# Fitting a nanobody to a YCII-related domain-containing protein

A lysine stands out among the mostly nonpolar side chains at this site on the target, a YCII-related domain-containing protein. The starting nanobody meets it with an aspartate, while other parts of its binding loops rest on prolines, leucines and aromatic rings. Every binding verdict here is computed from predicted structures, and neither is measured.

Target sequence: METLYVVQSFHEVDGAVLPEKPVLHGMEEFARQRGEQLATQCEGVLVYAQGADTDRGEYSDPVILAKYGRVPDLQQQSLCDCF

Starting nanobody: QVQLVESGGGLVQPGGSLRLSCAASGFGSLGIRVLIMGWFRQAPGQGLEAVAAILIAFGSTYYADSVKGRFTISRDNSKNTLYLQMNSLRAEDTAVYYCAAFAAGLDGDLEAGDYWGQGTLVTVSS

This is the structural model for those sequences.
């Protein structure tokens, strides 16, 4: 299982807040620092962690580490569909 | 090899509907974690415009204001397929639609890699 730290920024386009290409880190402290840095430049920033076992295609639930500004609707809609 | 293959484009009258599909393959076998999938479009002579996106980890969806309420992005996790349901189509929706994925490899790069399909043409004309 390998943990990846994701810094997801959001920008405004014609009134809508949309996600940008994420920034990745292998260490939590760097992701948190990057998130704080980006928070002054972006409409919103979400910093989260997620573990993955890529050999089995398994992913842990995401853990939100920080949120800044406008981070629209994080409610799950179909993330873990059961058949 | 990673591939994104769009389908479902075509000619439709205003007010009509289309469903675009994007079949993704090769990500899991290469250990590539998909972080965001989305649809972009480009009308003739225009720049690339983001249409809709889904954050894979949370399942949350995001839309450009120009399509909000008319288009629905969704994903079938078991089939690695992204969809865009387009309803109440208008002439200004005419564009080539591209499926895109932003994904991490195992190397710890600072930016996710971007992956793009070939595009599928949607024409809305009476």
């Amino acid at each position: 299982m390998e943990t990846l730290y994701v810094v997801q920024s959001f920008h405004e386009v014609d009134g809508a807040v949309l996600p940008e290409k994420p920034v990745l880190h292998g260490m939590e402290e760097f992701a948190r620092q990057r998130g704080e840095q980006l928070a002054t430049q972006c409409e919103g920033v979400l910093v989260y962690a997620q573990g993955a076992d890529t050999d089995r295609g398994e992913y842990s639930d995401p853990v939100i580490l920080a949120k800044y500004g406008r981070v629209p609707d994080l409610q799950q809609q179909s993330l873990c569909d059961c058949f | 090899q990673v591939q994104l293959v769009e389908s479902g484009g075509g000619l439709v009258q205003p007010g009509g509907s289309l469903r675009l599909s994007c079949a993704a393959s090769g990500f899991g076998s290469l250990g590539i974690r998909v972080l965001i999938m989305g649809w972009f479009r480009q009308a003739p002579g225009q720049g690339l415009e983001a249409v809709a996106a889904i954050l894979i980890a949370f399942g949350s969806t995001y839309y450009a204001d120009s399509v909000k309420g008319r288009f629905t992005i969704s994903r079938d996790n078991s089939k690695n397929t992204l969809y865009l349901q387009m309803n109440s189509l208008r002439a200004e929706d005419t564009a080539v639609y591209y499926c895109a994925a932003f994904a991490a490899g195992l190397d710890g790069d600072l930016e996710a890699g971007d992956y793009w399909g070939q595009g599928t043409l949607v024409t809305v004309s009476s």

Numbering is sequential along each chain and follows no antibody scheme. Each trial changes the binder and is compared with the reference, the best design so far.

## CDR2 and CDR3 along the target's strands

Trial 1. Is Phe58 to Thr predicted to be a help, a hindrance, or neither for binding?

Result: A large hindrance. In the reference, this CDR2 phenylalanine lies against a hydrophobic patch formed by target Leu46, Tyr48, Pro62 and Ile64. With threonine, the binder cannot be placed reliably. A short, partly polar side chain probably covers too little of the patch.

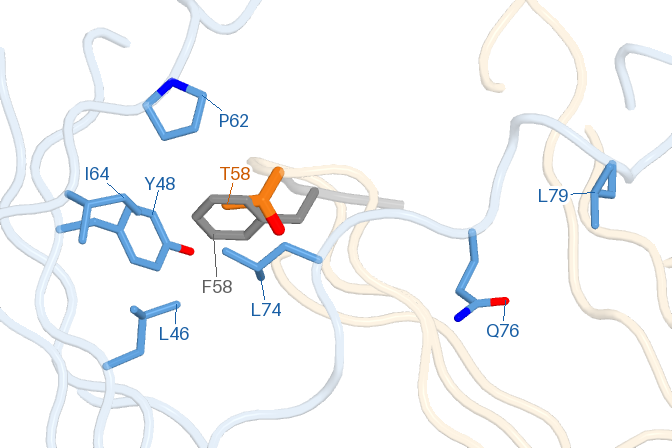
Phe58 to Thr near target Leu46, Tyr48, Pro62 and Ile64, with the old side chain gray, the new one orange and target residues blue. In every panel, a dashed line is a polar contact in that particular model; the text follows the consensus of the predictions, so the two can differ.

Trial 2. Give a verdict on Tyr62 to Arg with Asp114 to Glu: tighter, looser, or the same predicted binding?

Result: Far looser. Binder Tyr62 in CDR2 rests on target Phe10, Pro19 and Pro72 and hydrogen-bonds to the Pro72 backbone. Binder Asp114 in CDR3 forms the salt bridge to target Lys21. The variant has no convincing binding arrangement. Charge on a nonpolar surface could be responsible, as could the longer acid, but the trial cannot separate them.

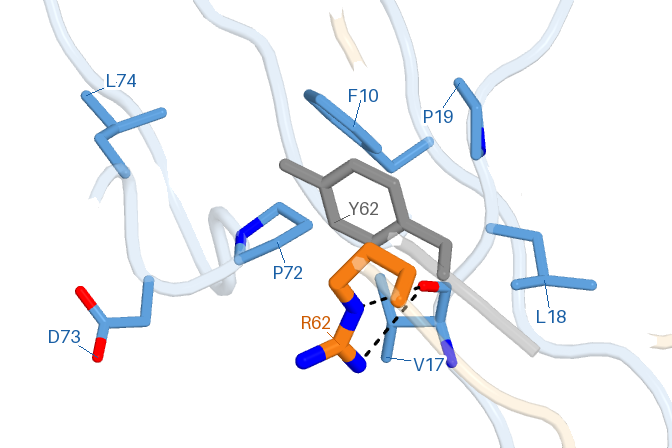
Tyr62 to Arg beside target Phe10, Pro19 and Pro72.

Trial 3. Do Gly59 to Thr and Glu111 to Ile make the modelled association less stable?

Result: No, stability is about the same. Binder Gly59 only grazes target Leu79, and binder Glu111 skims target Lys21, Pro22 and Leu24. Neither replacement makes a lasting contact, so little seems to be lost or gained. Ties leave the reference unchanged.

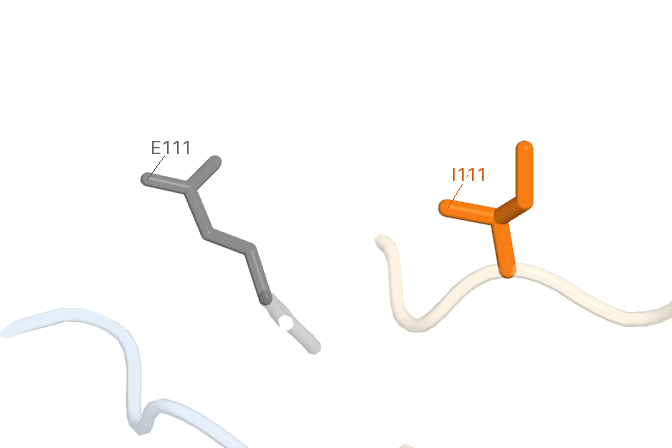
Glu111 to Ile, with the old binder overlaid on the new pose and no target residue near enough to draw.

Trial 4. Would you expect Phe58 to His to help binding, hinder it, or do neither?

Result: It hinders predicted binding greatly. The fit against target Leu46, Tyr48, Pro62 and Ile64 gives way to an uncertain placement. Histidine keeps a flat ring but is smaller and more polar, which suggests that ring shape alone does not satisfy this patch.

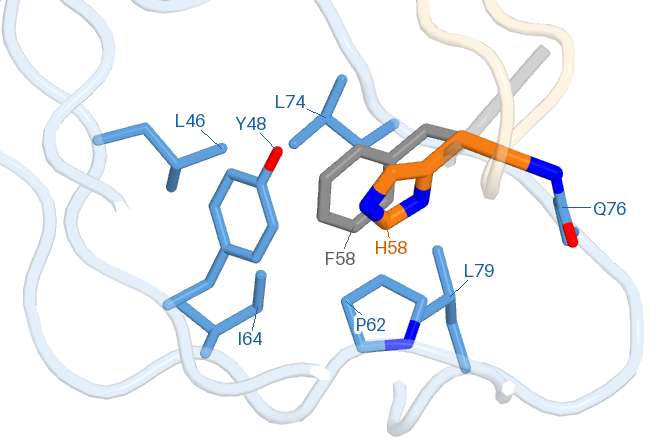
Phe58 to His among target Leu46, Tyr48, Pro62 and Ile64.

## CDR1 and the middle of CDR3

Trial 5. With Arg33 to Ala, is computed binding tighter, looser, or the same?

Result: About the same. Arg33 in the binder's CDR1 hydrogen-bonds to the backbone of target Glu2 and Gln50 and lies along Leu4, Ala52 and Tyr59. Alanine only brushes that surface. The contacts alone do not explain the tie, though exposed hydrogen bonds often add little because water can replace them.

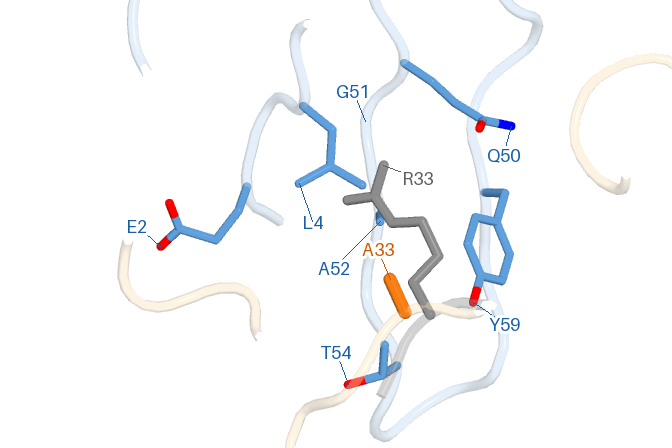
Arg33 to Ala near target Glu2, Leu4, Gln50, Ala52 and Tyr59.

Trial 6. Does Asp109 to Met make the predicted complex less stable?

Result: No, stability is about the same. Aspartate and methionine both make only glancing contact with target Leu24. The flexible nonpolar chain apparently finds nothing more to cover from this CDR3 position.

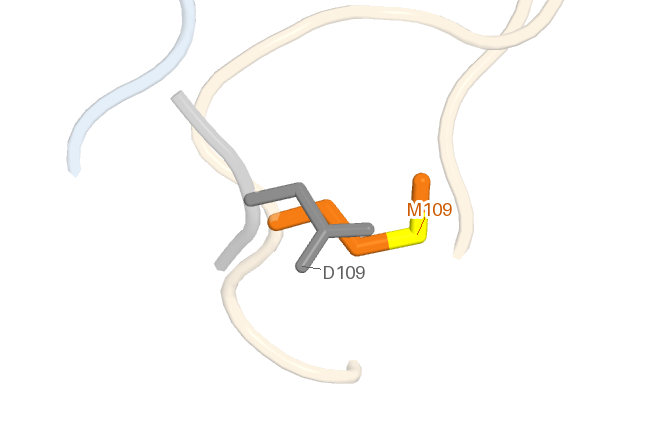
Asp109 to Met, with no target residue close enough to show.

Trial 7. What is your verdict on Asp109 to Phe: a predicted help, a hindrance, or neither?

Result: Neither, really. The ring also scarcely reaches target Leu24. An acid, a flexible chain and an aromatic ring all fare alike, so binder position 109 probably faces mostly solvent.

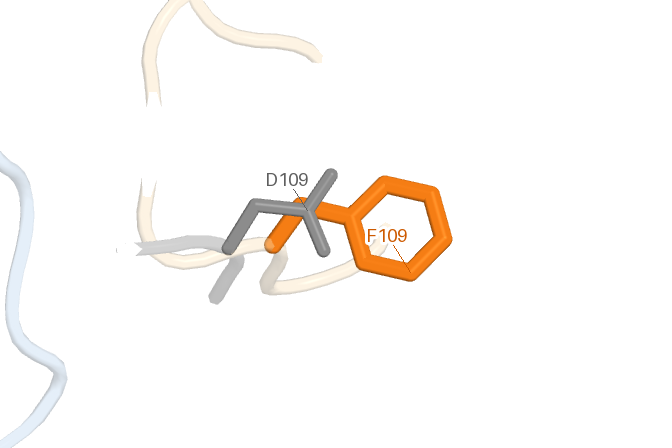
Asp109 to Phe, with no target residue within drawing distance.

## Around the target's prolines and leucines

Trial 8. Give a verdict on Tyr62 to Trp: tighter, looser, or the same modelled binding?

Result: Far looser. Tyrosine fits against target Phe10, Pro19 and Pro72, whereas tryptophan leaves the binder without a dependable pose. Its larger ring may not fit, and it lacks tyrosine's hydroxyl for bonding to the target backbone. A need for tyrosine's particular shape would also be consistent with the arginine variant.

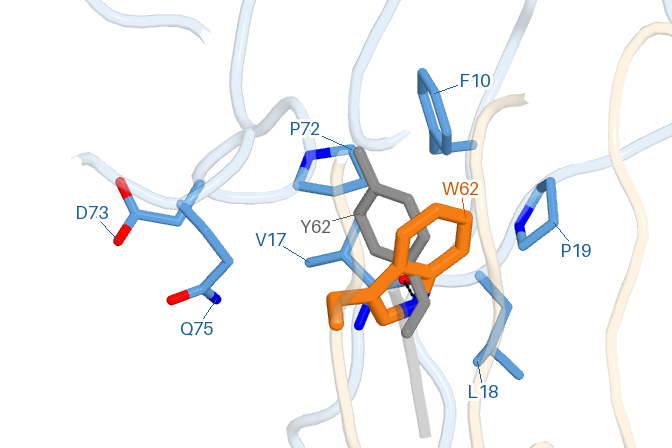
Tyr62 to Trp beside target Phe10, Pro19 and Pro72.

Trial 9. Does Ala112 to Val make the computed association less stable?

Result: No, it becomes more stable, and this design is the new reference. Alanine's side chain touches target Pro22. Valine reaches Lys21 and Leu24 as well, and its backbone keeps the hydrogen bond to Lys21. Backbone bonds from binder position 112 to target Pro22 and from binder Leu110 to target Leu24 disappear, while Leu110 settles against target Leu24 and His25. The added nonpolar contact seems to outweigh the lost bonds.

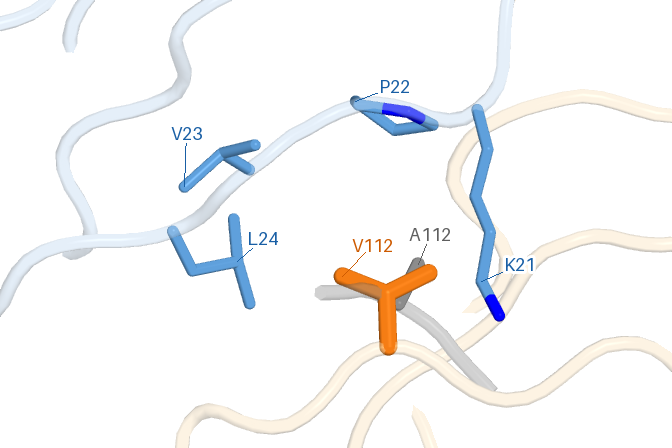
Ala112 to Val along target Lys21, Pro22, Val23 and Leu24.

Trial 10. Is Phe58 to Ile a help, a hindrance, or neither for predicted binding?

Result: A hindrance. Isoleucine still meets target Leu46, Tyr48 and Pro62 but loses Ile64 and Leu74. It picks up target Leu79 and a backbone hydrogen bond to Ser78, while binder Arg33 stops resting on target Gln50. Being hydrophobic probably lets it keep a pose where threonine and histidine do not, though it cannot match the ring's coverage.

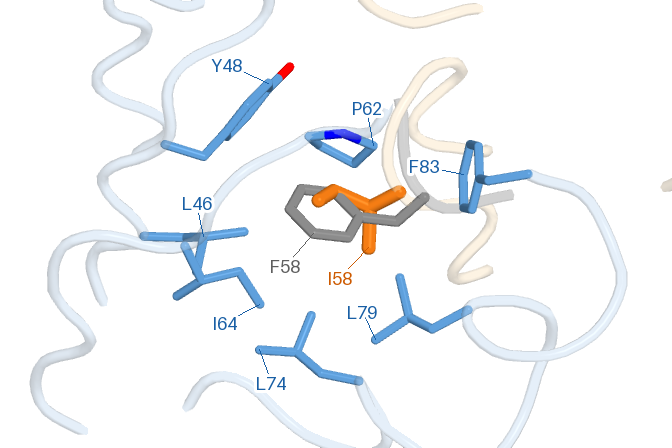
Phe58 to Ile near target Leu46, Tyr48, Pro62, Ile64, Leu74 and Leu79.

Trial 11. With Leu106 to Phe and Leu110 to Val, is binding expected to be tighter, looser, or the same?

Result: Looser in the prediction. Binder position 106 keeps target Thr54 but trades Leu4 for Ala52. The shorter Val110 keeps target Leu24 but loses His25, and binder Arg33 again loses its packing against target Gln50. Poorer shape matching is plausible, but either change could be the cause.

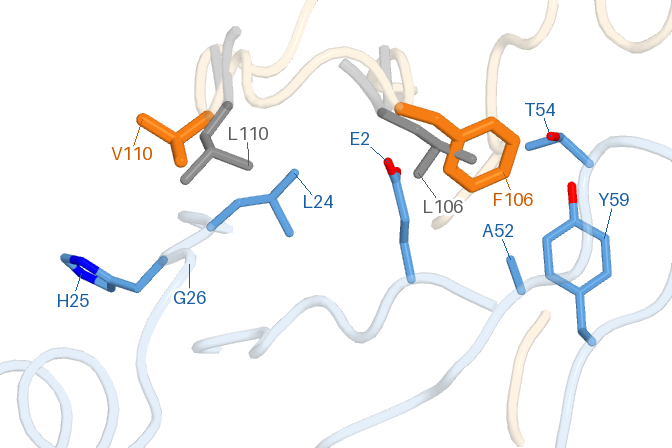
Leu106 to Phe and Leu110 to Val near target Leu24, His25, Ala52 and Thr54.

## The Lys21 region and neighbouring loops

Trial 12. Do Val112 to Phe and Asp114 to Leu make the modelled association less stable?

Result: Yes, far less stable. Both original residues engage target Lys21, and the variant finds no trustworthy placement. Leucine cannot form the salt bridge, and phenylalanine may crowd target Pro22 and Leu24. Their separate costs are unknown.

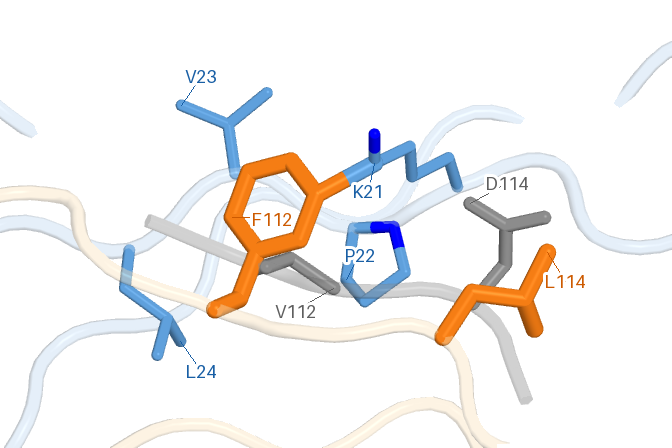
Val112 to Phe and Asp114 to Leu beside target Lys21, Pro22, Val23 and Leu24.

Trial 13. Are Ile36 to Tyr and Phe102 to Tyr together a predicted help, a hindrance, or neither?

Result: A help, and both enter the reference. Binder position 36 shifts its contact from target Pro22 to Pro19. Binder Tyr102 stays against target Lys21 and Pro22, and binder Asp114 now also nestles against that lysine. Aromatic faces suit proline rings and the hydrocarbon stem of lysine, which may explain the gain, but neither change can be credited alone.

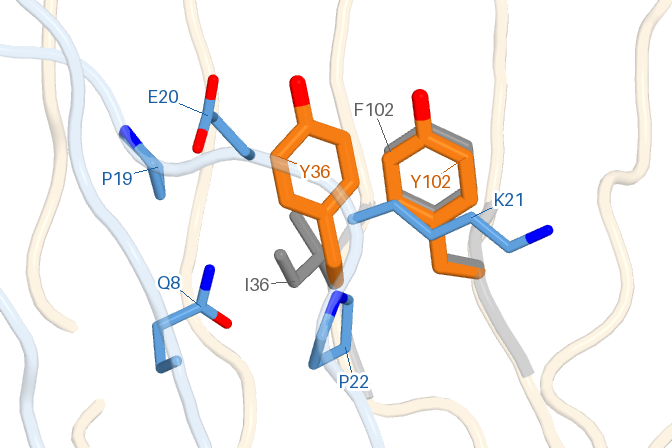
Ile36 to Tyr and Phe102 to Tyr near target Pro19, Lys21 and Pro22.

Trial 14. Give a verdict on Gly105 to Asp: tighter, looser, or the same computed binding?

Result: Tighter, and Asp105 is carried forward. Neither residue touches the target consistently, so direct contact does not explain this. Elsewhere, binder Met37, Arg75 and Asn80 gain contact with target Phe83, while binder Leu110 loses target His25 and binder Val112 loses target Leu24. Replacing a flexible glycine may alter how the loop sits.

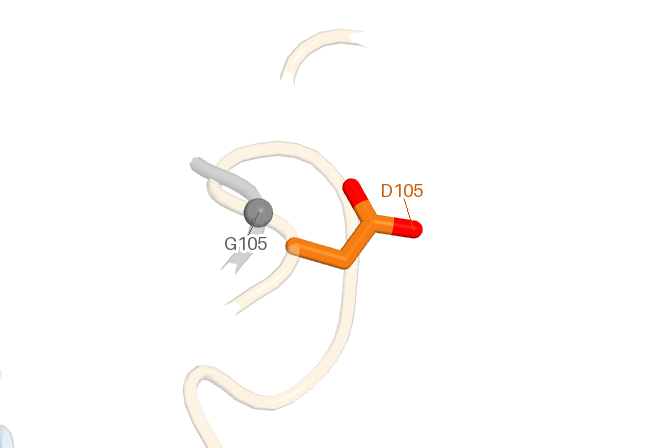
Gly105 to Asp, with no target residue near enough to appear.

Trial 15. Does Tyr102 to Glu make the predicted association less stable?

Result: Yes, far less stable. Glutamate still touches target Lys21 and Pro22 but forms no salt bridge. Binder Asn80 loses target Phe83, and binder Val112 loses target Val23. Since phenylalanine and tyrosine both serve here, a broad ring probably matters more than a charge opposite to the lysine's.

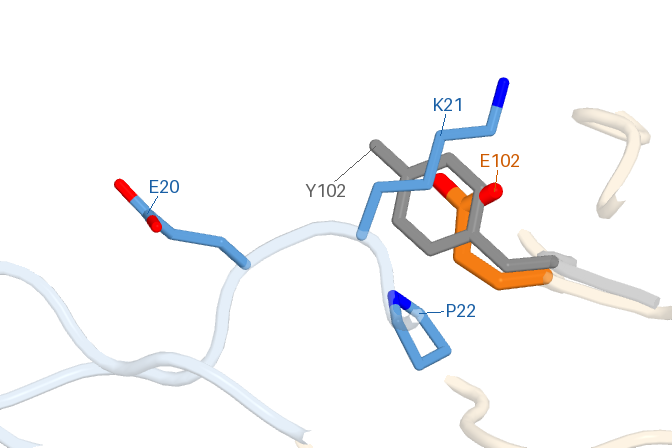
Tyr102 to Glu beside target Glu20, Lys21 and Pro22.

## Around target Tyr59 and Tyr48

Trial 16. Do Arg33 to Ile and Gly113 to Glu help modelled binding, hinder it, or neither?

Result: Neither, really, so the reference stands. Binder Arg33 now has a hydrogen bond to target Gln50 and a salt bridge to Asp81. Isoleucine gives up both, keeps target Tyr59 and adds Leu4. Binder position 113 hardly meets target Lys21 either way. Binder Arg75 and Asn80 leave target Phe83, and binder Val112 replaces Leu110 against target Leu24. As with alanine, the arginine's polar bonds appear dispensable.

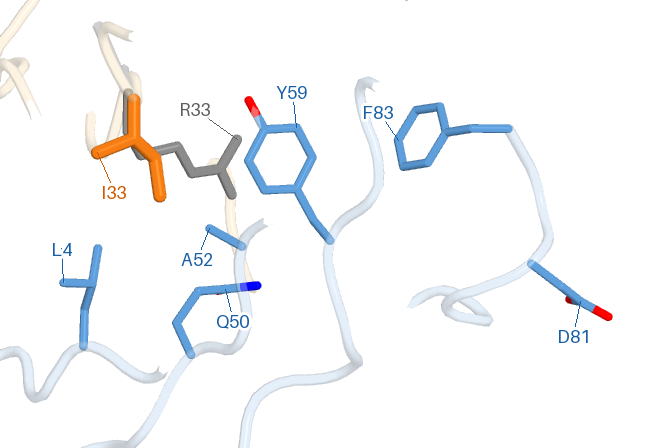
Arg33 to Ile near target Leu4, Gln50, Tyr59 and Asp81.

Trial 17. With Phe58 to Asn, is predicted binding tighter, looser, or the same?

Result: Far looser. Phenylalanine spans target Leu46, Tyr48, Pro62, Ile64 and Leu74, and with asparagine no reliable complex emerges. Alongside threonine, histidine and isoleucine, this suggests that the patch needs both breadth and hydrophobicity.

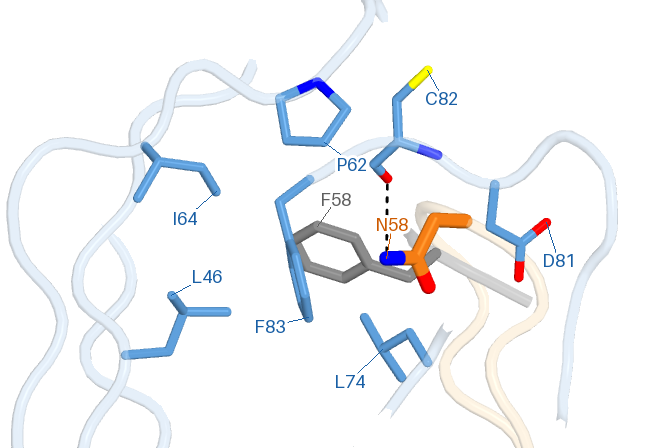
Phe58 to Asn near target Leu46, Pro62, Ile64 and Leu74.

## The whole interface

The best design in the series is that of trial 14, carrying Ile36 to Tyr, Phe102 to Tyr, Gly105 to Asp and Ala112 to Val. Its predicted binding is far better than the starting nanobody's, and its interface is modelled with confidence.

Final nanobody: QVQLVESGGGLVQPGGSLRLSCAASGFGSLGIRVLYMGWFRQAPGQGLEAVAAILIAFGSTYYADSVKGRFTISRDNSKNTLYLQMNSLRAEDTAVYYCAAYAADLDGDLEVGDYWGQGTLVTVSS

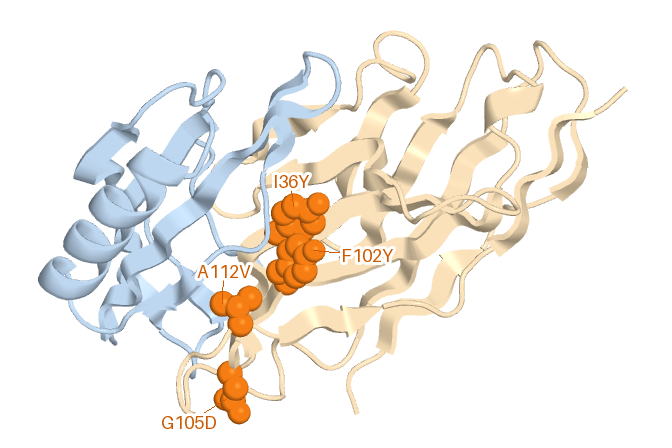
The final complex, with the target pale blue, the binder pale orange and side chains that differ from the start as orange spheres.

## What the target wants

In the binder's CDR2, the predictions favor phenylalanine at 58 for the hydrophobic patch around target Tyr48, and tyrosine at 62 for target Phe10, Pro19 and Pro72. Along target Pro19 to Leu24, they favor binder tyrosines at 36 and 102, tested as a pair, and a compact nonpolar valine at 112. Binder Asp114 supplies the salt bridge to target Lys21 and seems worth keeping, as do binder Leu106 and Leu110, although none is changed alone. Aspartate is preferred to glycine at 105, apparently for indirect reasons.

The predictions disfavor smaller or polar residues at 58, tryptophan and possibly arginine at 62, and glutamate at 102, despite the nearby lysine. Binder positions 33 and 109 tolerate varied side chains without gain, and paired changes suggest similar latitude at 59, 111 and 113. Overall, they favor well-fitted rings and nonpolar side chains at positions that actually reach the target.